Design review of a nanobody against a Jonesia GCN5-related N-acetyltransferase

The target was a GCN5-related N-acetyltransferase from Jonesia.

Target sequence: MEGMADVSGDVDVVQVAEMNRFEAWMPDGSVAGFLEYRLEGQGLFQKVLVMPHTVVNPQYEGRGVGSALVREALSWARKIGAQVDPQCSFVAAYLRRHPVYSDVWDGAGSASE

Starting nanobody (VHH), numbered sequentially along the chain: QVQLVETGGGSVQAGDSLTLSCAASERNSNIYSVGWYRQVPGKEREPVAALNLRNGKPNYADSVEGRFTISRDNAKNTMYLRMSSLKPEDTAVYYCAAYVKLPSGTFVYYWGQGTQVTVSS

All structures and binding outcomes here are computed predictions, and none was tested by experiment.

In the Ala50Val variant, the predicted interaction with the target was weaker than for the starting design, which served as the first baseline. Ala50, in the binder's CDR2, had packed against Leu44 and Phe45 of a target loop. With valine, the complex could not be modelled reliably. A branched side chain probably needed more room than this close fit allowed, and alanine was kept.

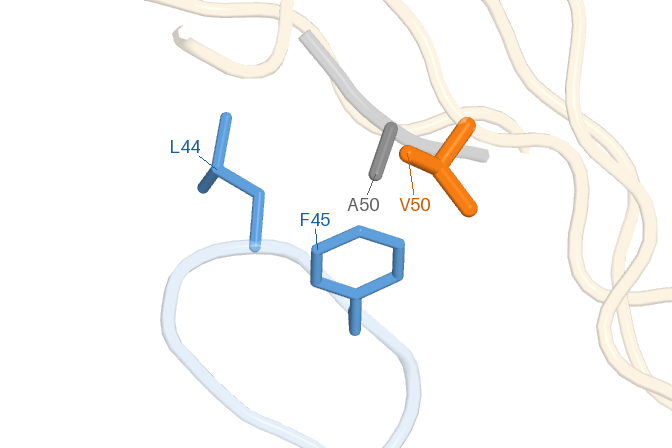
Ala50Val beside target Leu44 and Phe45, with the old side chain in gray, the new one in orange and target residues in blue. These views use one predicted model apiece and draw its polar contacts as dashes; the discussion ignores those that don't recur across predictions.

The predicted effect of Phe107Asp on binding was unfavorable. In the binder's CDR3, Phe107 had lain across the target's strand residues Glu40, Val48, Val50 and Asp85. The aspartate variant had no dependable bound structure. The change removed a ring that covered the valines and brought a negative charge near acidic residues, either of which could explain the loss.

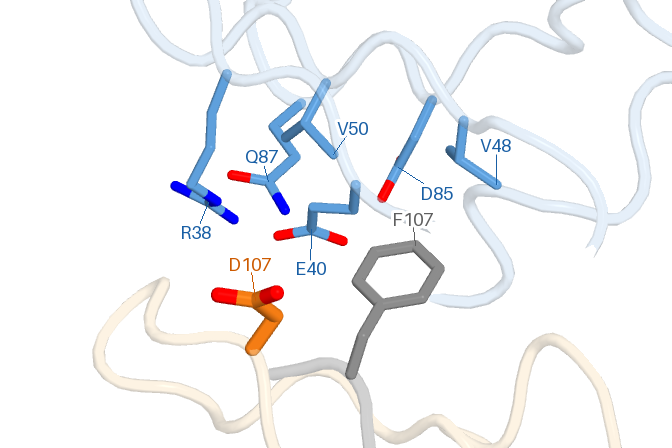
Phe107Asp with target Arg38, Glu40, Val48, Val50, Asp85 and Gln87.

Asn52Tyr, compared with the baseline, was predicted to enhance affinity for the target. Asn52 in CDR2 had packed against the target's Gln46 and formed a hydrogen bond with it. Tyrosine gave up that bond, kept the packing and extended to Gln83 on a target strand. The broader contact may have outweighed the lost bond, and Tyr52 was carried into the new baseline.

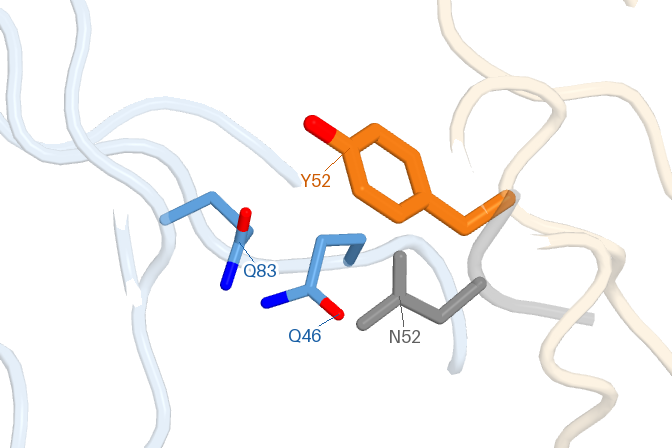
Asn52Tyr with target Gln46 and Gln83.

In the Ser33Asp variant, the modelled interaction was essentially preserved. In this baseline, Ser33 of CDR1 only packed against the target's Phe45. Aspartate kept that contact and added a hydrogen bond to the backbone of Gln46, as serine had made in the starting design. The added bond brought no clear advantage, and the baseline kept serine.

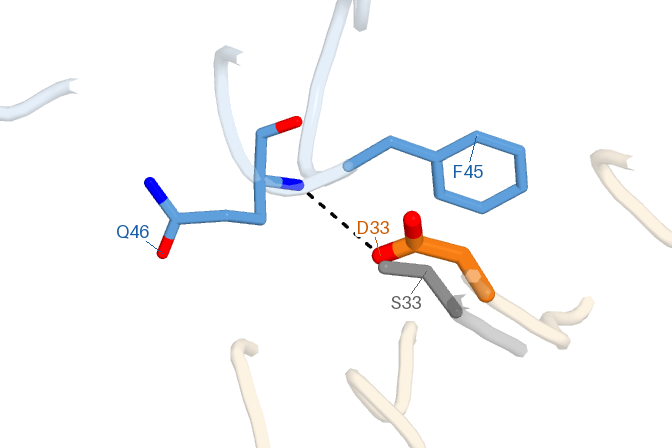
Ser33Asp with target Phe45 and Gln46.

Phe107Ile had an unfavorable effect on predicted binding. The binder's Phe107 now packed against target Glu40 and Val50, whereas isoleucine reached only Glu40. A new hydrogen bond from binder Tyr32 to target Asp85 did not make up the difference. Since isoleucine is also hydrophobic, the result suggested that this position needed the reach and flat face of a ring.

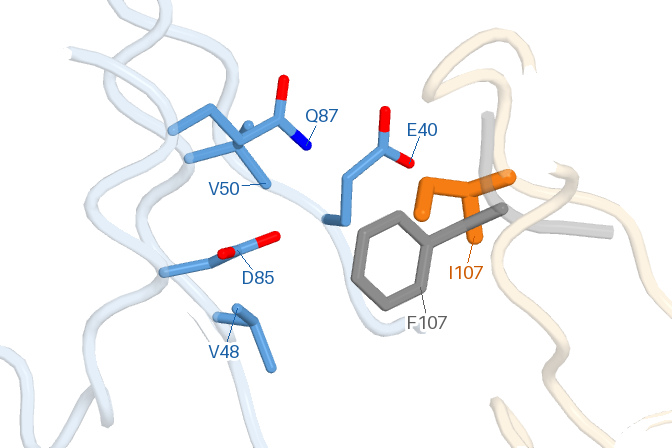
Phe107Ile with target Glu40, Val48, Val50, Asp85 and Gln87.

Gly35Thr was predicted to reduce affinity sharply relative to the baseline. Gly35, at the end of CDR1, had only grazed the target's Phe45, and the threonine variant could not be placed on the target with confidence. Glycine's value may have lain in having no side chain, which left space for the target's ring.

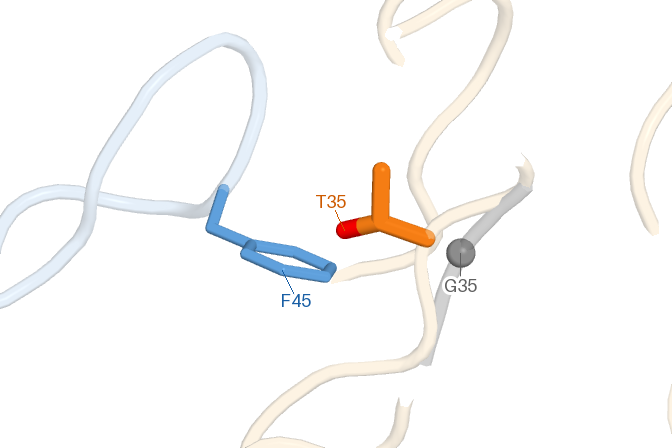
Gly35Thr near target Phe45, with the variant laid onto the earlier design's pose.

In the Tyr52Leu variant, the predicted interaction was weakened. The binder's Tyr52 had packed against both Gln46 and Gln83 of the target, while leucine retained only Gln46. Binder Arg54 picked up packing against Gln83, but the design still fell behind. A purely nonpolar side chain may have been a poor match for these polar neighbors, and tyrosine stayed.

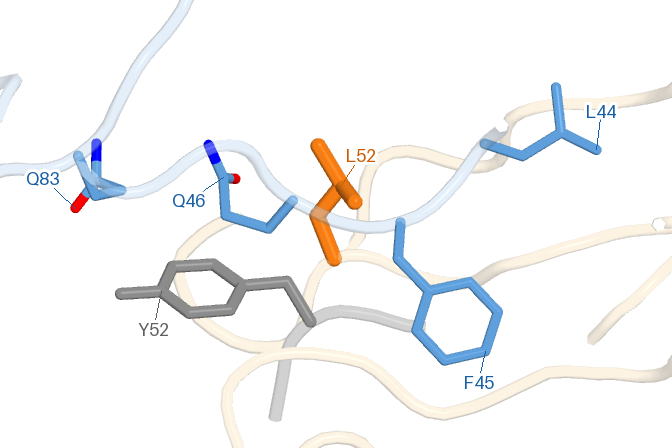
Tyr52Leu with target Leu44, Phe45, Gln46 and Gln83.

Tyr32Asn made no appreciable difference to predicted binding. Tyr32 in CDR1 had packed against the target's Val48, whereas the shorter asparagine merely brushed Val48 and Gln46. Losing that packing at so little cost suggested that the ring contributed little in this baseline. With no gain either, the change was not adopted.

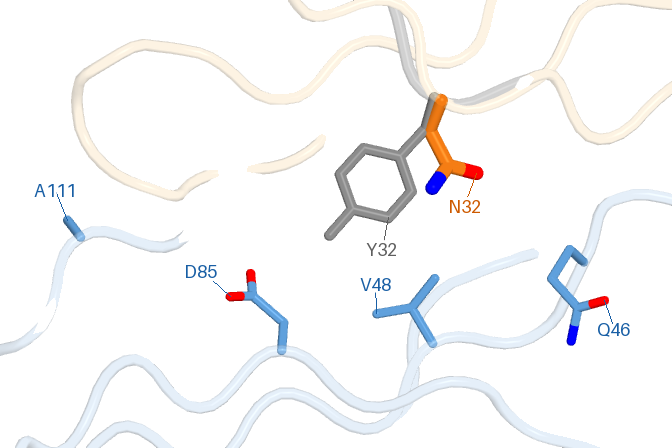
Tyr32Asn with target Gln46, Val48, Asp85 and Ala111.

Ala97Phe, set against the baseline, was predicted to cause a large loss of affinity. Ala97, at the base of CDR3, had packed against the target's Phe45, and no credible complex emerged with phenylalanine in its place. The added ring probably took up space that the target's own ring needed. Like binder positions 35 and 50, this one appeared to line a recess for Phe45.

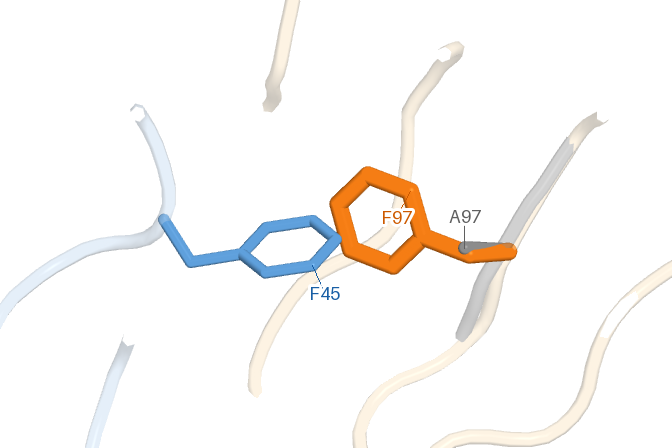
Ala97Phe near target Phe45, with the variant laid onto the earlier design's pose.

In the Phe107Tyr variant, the computed interaction with the target was strengthened. The binder's phenylalanine had packed against Glu40 and Val50. Tyrosine kept both, also covered Val48, and formed a hydrogen bond with the target's Asp85. It seemed to suit this mixed surface by offering a ring to the valines and a hydroxyl to the carboxylate, a combination that aspartate and isoleucine lacked. Tyr107 joined Tyr52 in the baseline.

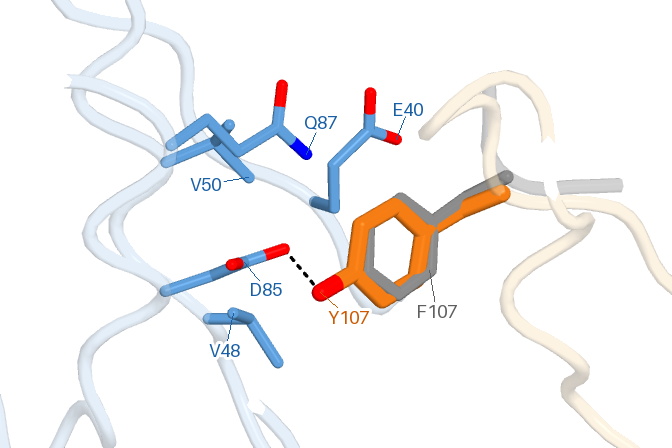
Phe107Tyr with target Glu40, Val48, Val50, Asp85 and Gln87.

The predicted effect of Tyr99Phe on binding was favorable. Tyr99 in CDR3 had packed against target Glu40, Gly41 and Phe45, with a hydrogen bond to the Gly41 backbone. Phenylalanine lost the bond, kept the packing and added Val48. Without the hydroxyl, the ring may have settled more comfortably among the nonpolar side chains.

Other contacts moved too, so the gain could not be assigned to local packing alone. Binder Ser29 formed hydrogen bonds with Ser112 in the target's C-terminal tail, binder Tyr32 packed against Ala111, and Tyr52 left Gln83. Phe99 was carried forward.

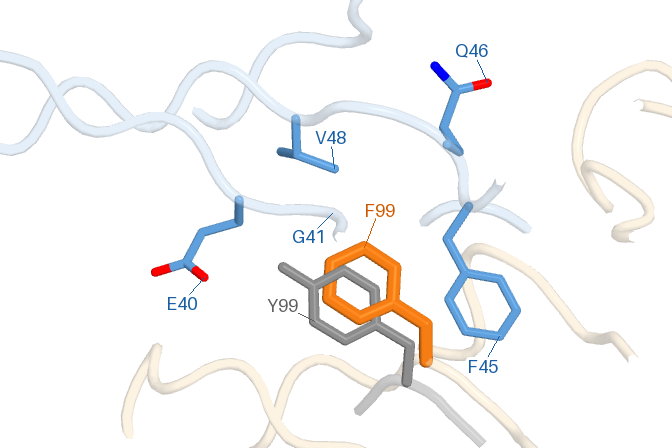
Tyr99Phe with target Glu40, Gly41, Phe45, Gln46 and Val48.

Tyr52Asp was expected to leave affinity about where the baseline had it. By this point the binder's Tyr52 packed against target Phe45 and Gln46 and formed a hydrogen bond with the Leu44 backbone, whereas aspartate only skimmed Gln46. Binder Tyr109 gained a hydrogen bond to the target's Gly41 backbone, and the tail contacts of Ser29 and Tyr32 disappeared.

The contacts did not explain why aspartate was tolerated when leucine had not been, although the two were tried in different baselines. A ring was evidently not essential here, but tyrosine was retained.

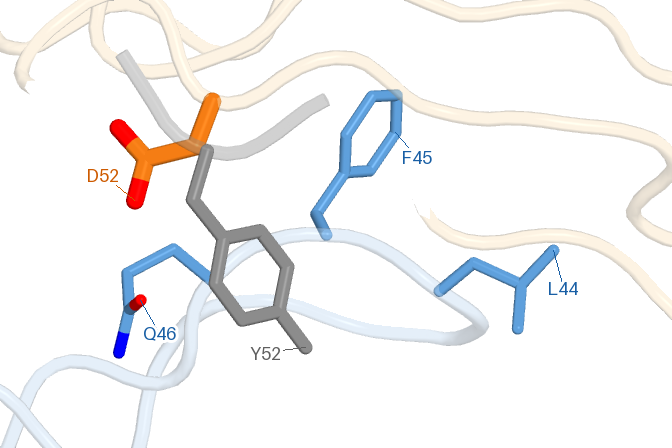
Tyr52Asp with target Leu44, Phe45 and Gln46.

In the Gly35Arg variant, the predicted interaction was greatly weakened. The binder's glycine again had only marginal contact with target Phe45, and arginine yielded no trustworthy binding arrangement. Since both the compact, neutral threonine and the long, charged arginine were poorly tolerated, lack of space was a likelier cause than charge.

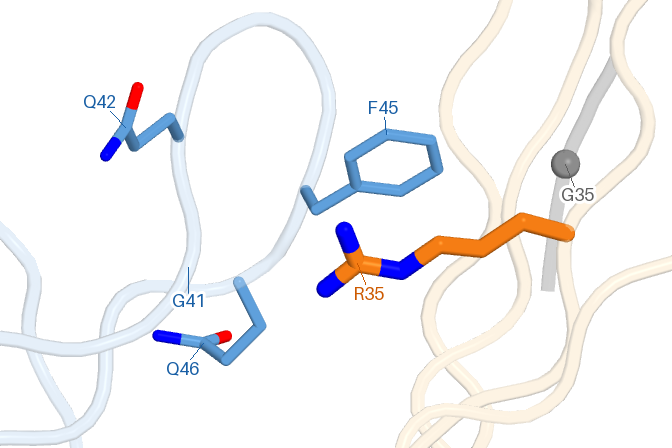
Gly35Arg with target Gly41, Gln42, Phe45 and Gln46.

The effect of Ile31Lys on predicted binding was strongly unfavorable. Ile31 in CDR1 had made only glancing contact with target Ala111 and Ser112, yet the lysine variant could not be modelled convincingly in complex. Such light contacts did not account for so large a loss. Isoleucine may have supported the shape of CDR1, and it was kept.

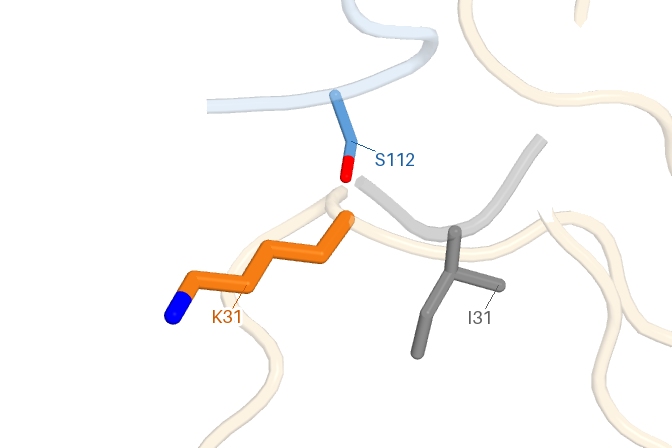
Ile31Lys near target Ser112, with the variant laid onto the earlier design's pose.

Arg54Pro, compared with the baseline, was predicted to preserve affinity. Arg54 in CDR2 had packed against target Gln83 and formed hydrogen bonds with it and with the backbones of Ser102 and Ala111. Proline lost all of these and lay at the fringe of Asp106. Binder Tyr52 regained its packing on Gln83, while Ser29 and Tyr32 again let go of the tail. Arginine's contacts therefore seemed dispensable or readily offset, though the baseline was left unchanged.

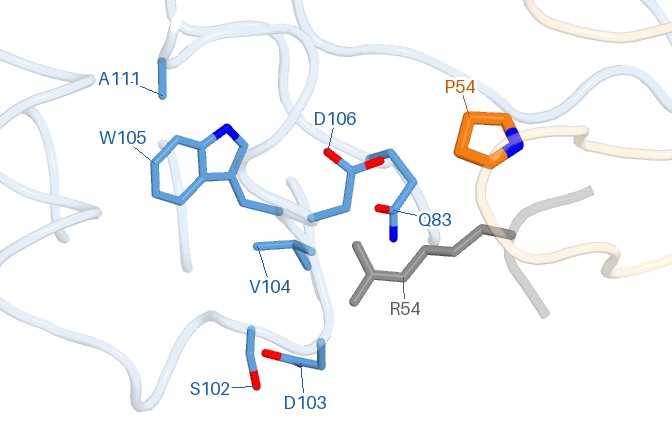
Arg54Pro with target Gln83, Ser102 through Asp106, and Ala111.

When Ser33Asp was tried on the baseline containing Phe99 and Tyr107, the predicted interaction was strengthened. Both serine and aspartate packed against target Phe45 and formed a hydrogen bond with the Gln46 backbone, so the local contacts did not explain the gain. Elsewhere, binder Tyr32 packed against Gln46, binder Tyr109 gained a hydrogen bond to the Gly41 backbone, and the tail contacts of Ser29 and Tyr32 were lost.

Aspartate may have encouraged a closer fit around the target loop. Because the same change had been neutral earlier, its value appeared to depend on the surrounding residues. Asp33 entered the baseline.

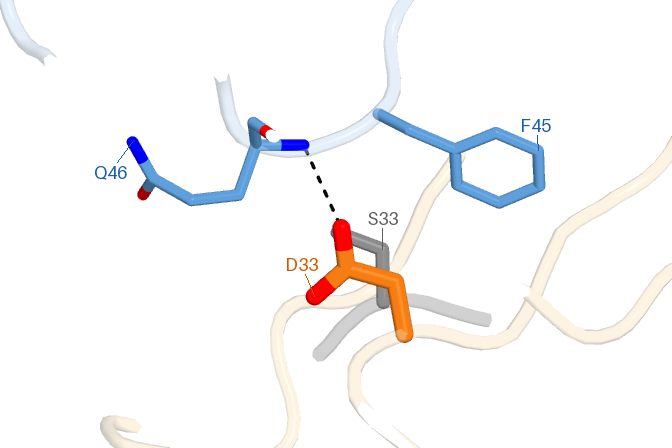
Ser33Asp with target Phe45 and Gln46.

Tyr109Gln was unfavorable for predicted binding. Tyr109 in CDR3 had packed against target Gln42 and Phe45 and formed hydrogen bonds with the backbones of Gly41 and Gln42. Glutamine kept only the Phe45 packing. Binder Tyr32 also lost its packing on Gln46, and Tyr52 lost its contacts with Phe45 and the Leu44 backbone. Although glutamine can form hydrogen bonds, it probably lacked the length and rigidity to hold the loop as tyrosine did, and tyrosine remained.

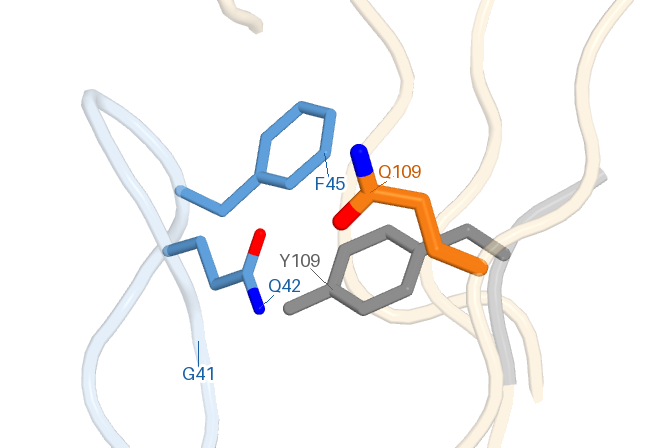
Tyr109Gln with target Gly41, Gln42 and Phe45.

The best design overall carried Ser33Asp, Asn52Tyr, Tyr99Phe and Phe107Tyr. It was predicted to bind far better than the starting nanobody, and its interface was modelled with confidence.

Final sequence: QVQLVETGGGSVQAGDSLTLSCAASERNSNIYDVGWYRQVPGKEREPVAALYLRNGKPNYADSVEGRFTISRDNAKNTMYLRMSSLKPEDTAVYYCAAFVKLPSGTYVYYWGQGTQVTVSS

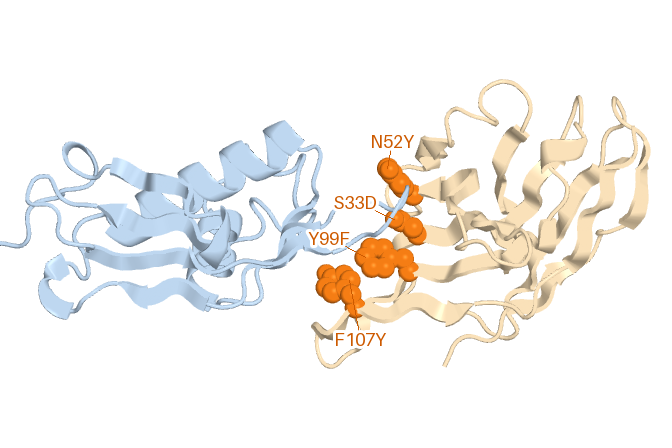
The whole final complex, with the target in pale blue, the binder in pale orange and the side chains that differ from the start as orange spheres.

The predictions favored a binder that enclosed the target loop from Gly41 to Gln46, especially Phe45. Small residues at binder Gly35, Ala50 and Ala97 appeared to leave room for that ring, while Tyr37, Phe99 and Tyr109 packed against it. Phenylalanine was preferred to tyrosine at 99, and tyrosine to glutamine at 109. Hydrogen bonds to the loop's backbone came from binder Asp33, Tyr52, Asn59 and Tyr109. Aspartate at 33 helped only in the later baseline, and tyrosine at 52 did better than asparagine or leucine, though aspartate later matched it.

On the neighboring target strands, the predictions favored an aromatic ring with a hydroxyl at binder position 107, covering Val48 and Val50 and bonding to Asp85. Binder Lys101 formed a salt bridge with Asp85, and the Gly105 backbone bonded to target Gln87. Neither was varied, nor were Tyr37, Asn59 or Pro47, which packed on target Gly43 and Leu44, so their importance rested on contacts alone.

Binder positions 32 and 54 each tolerated a very different side chain, and contact with the target's tail appeared optional. The predictions argued against added bulk at 35, 50 or 97, aspartate or isoleucine at 107, and lysine in place of Ile31.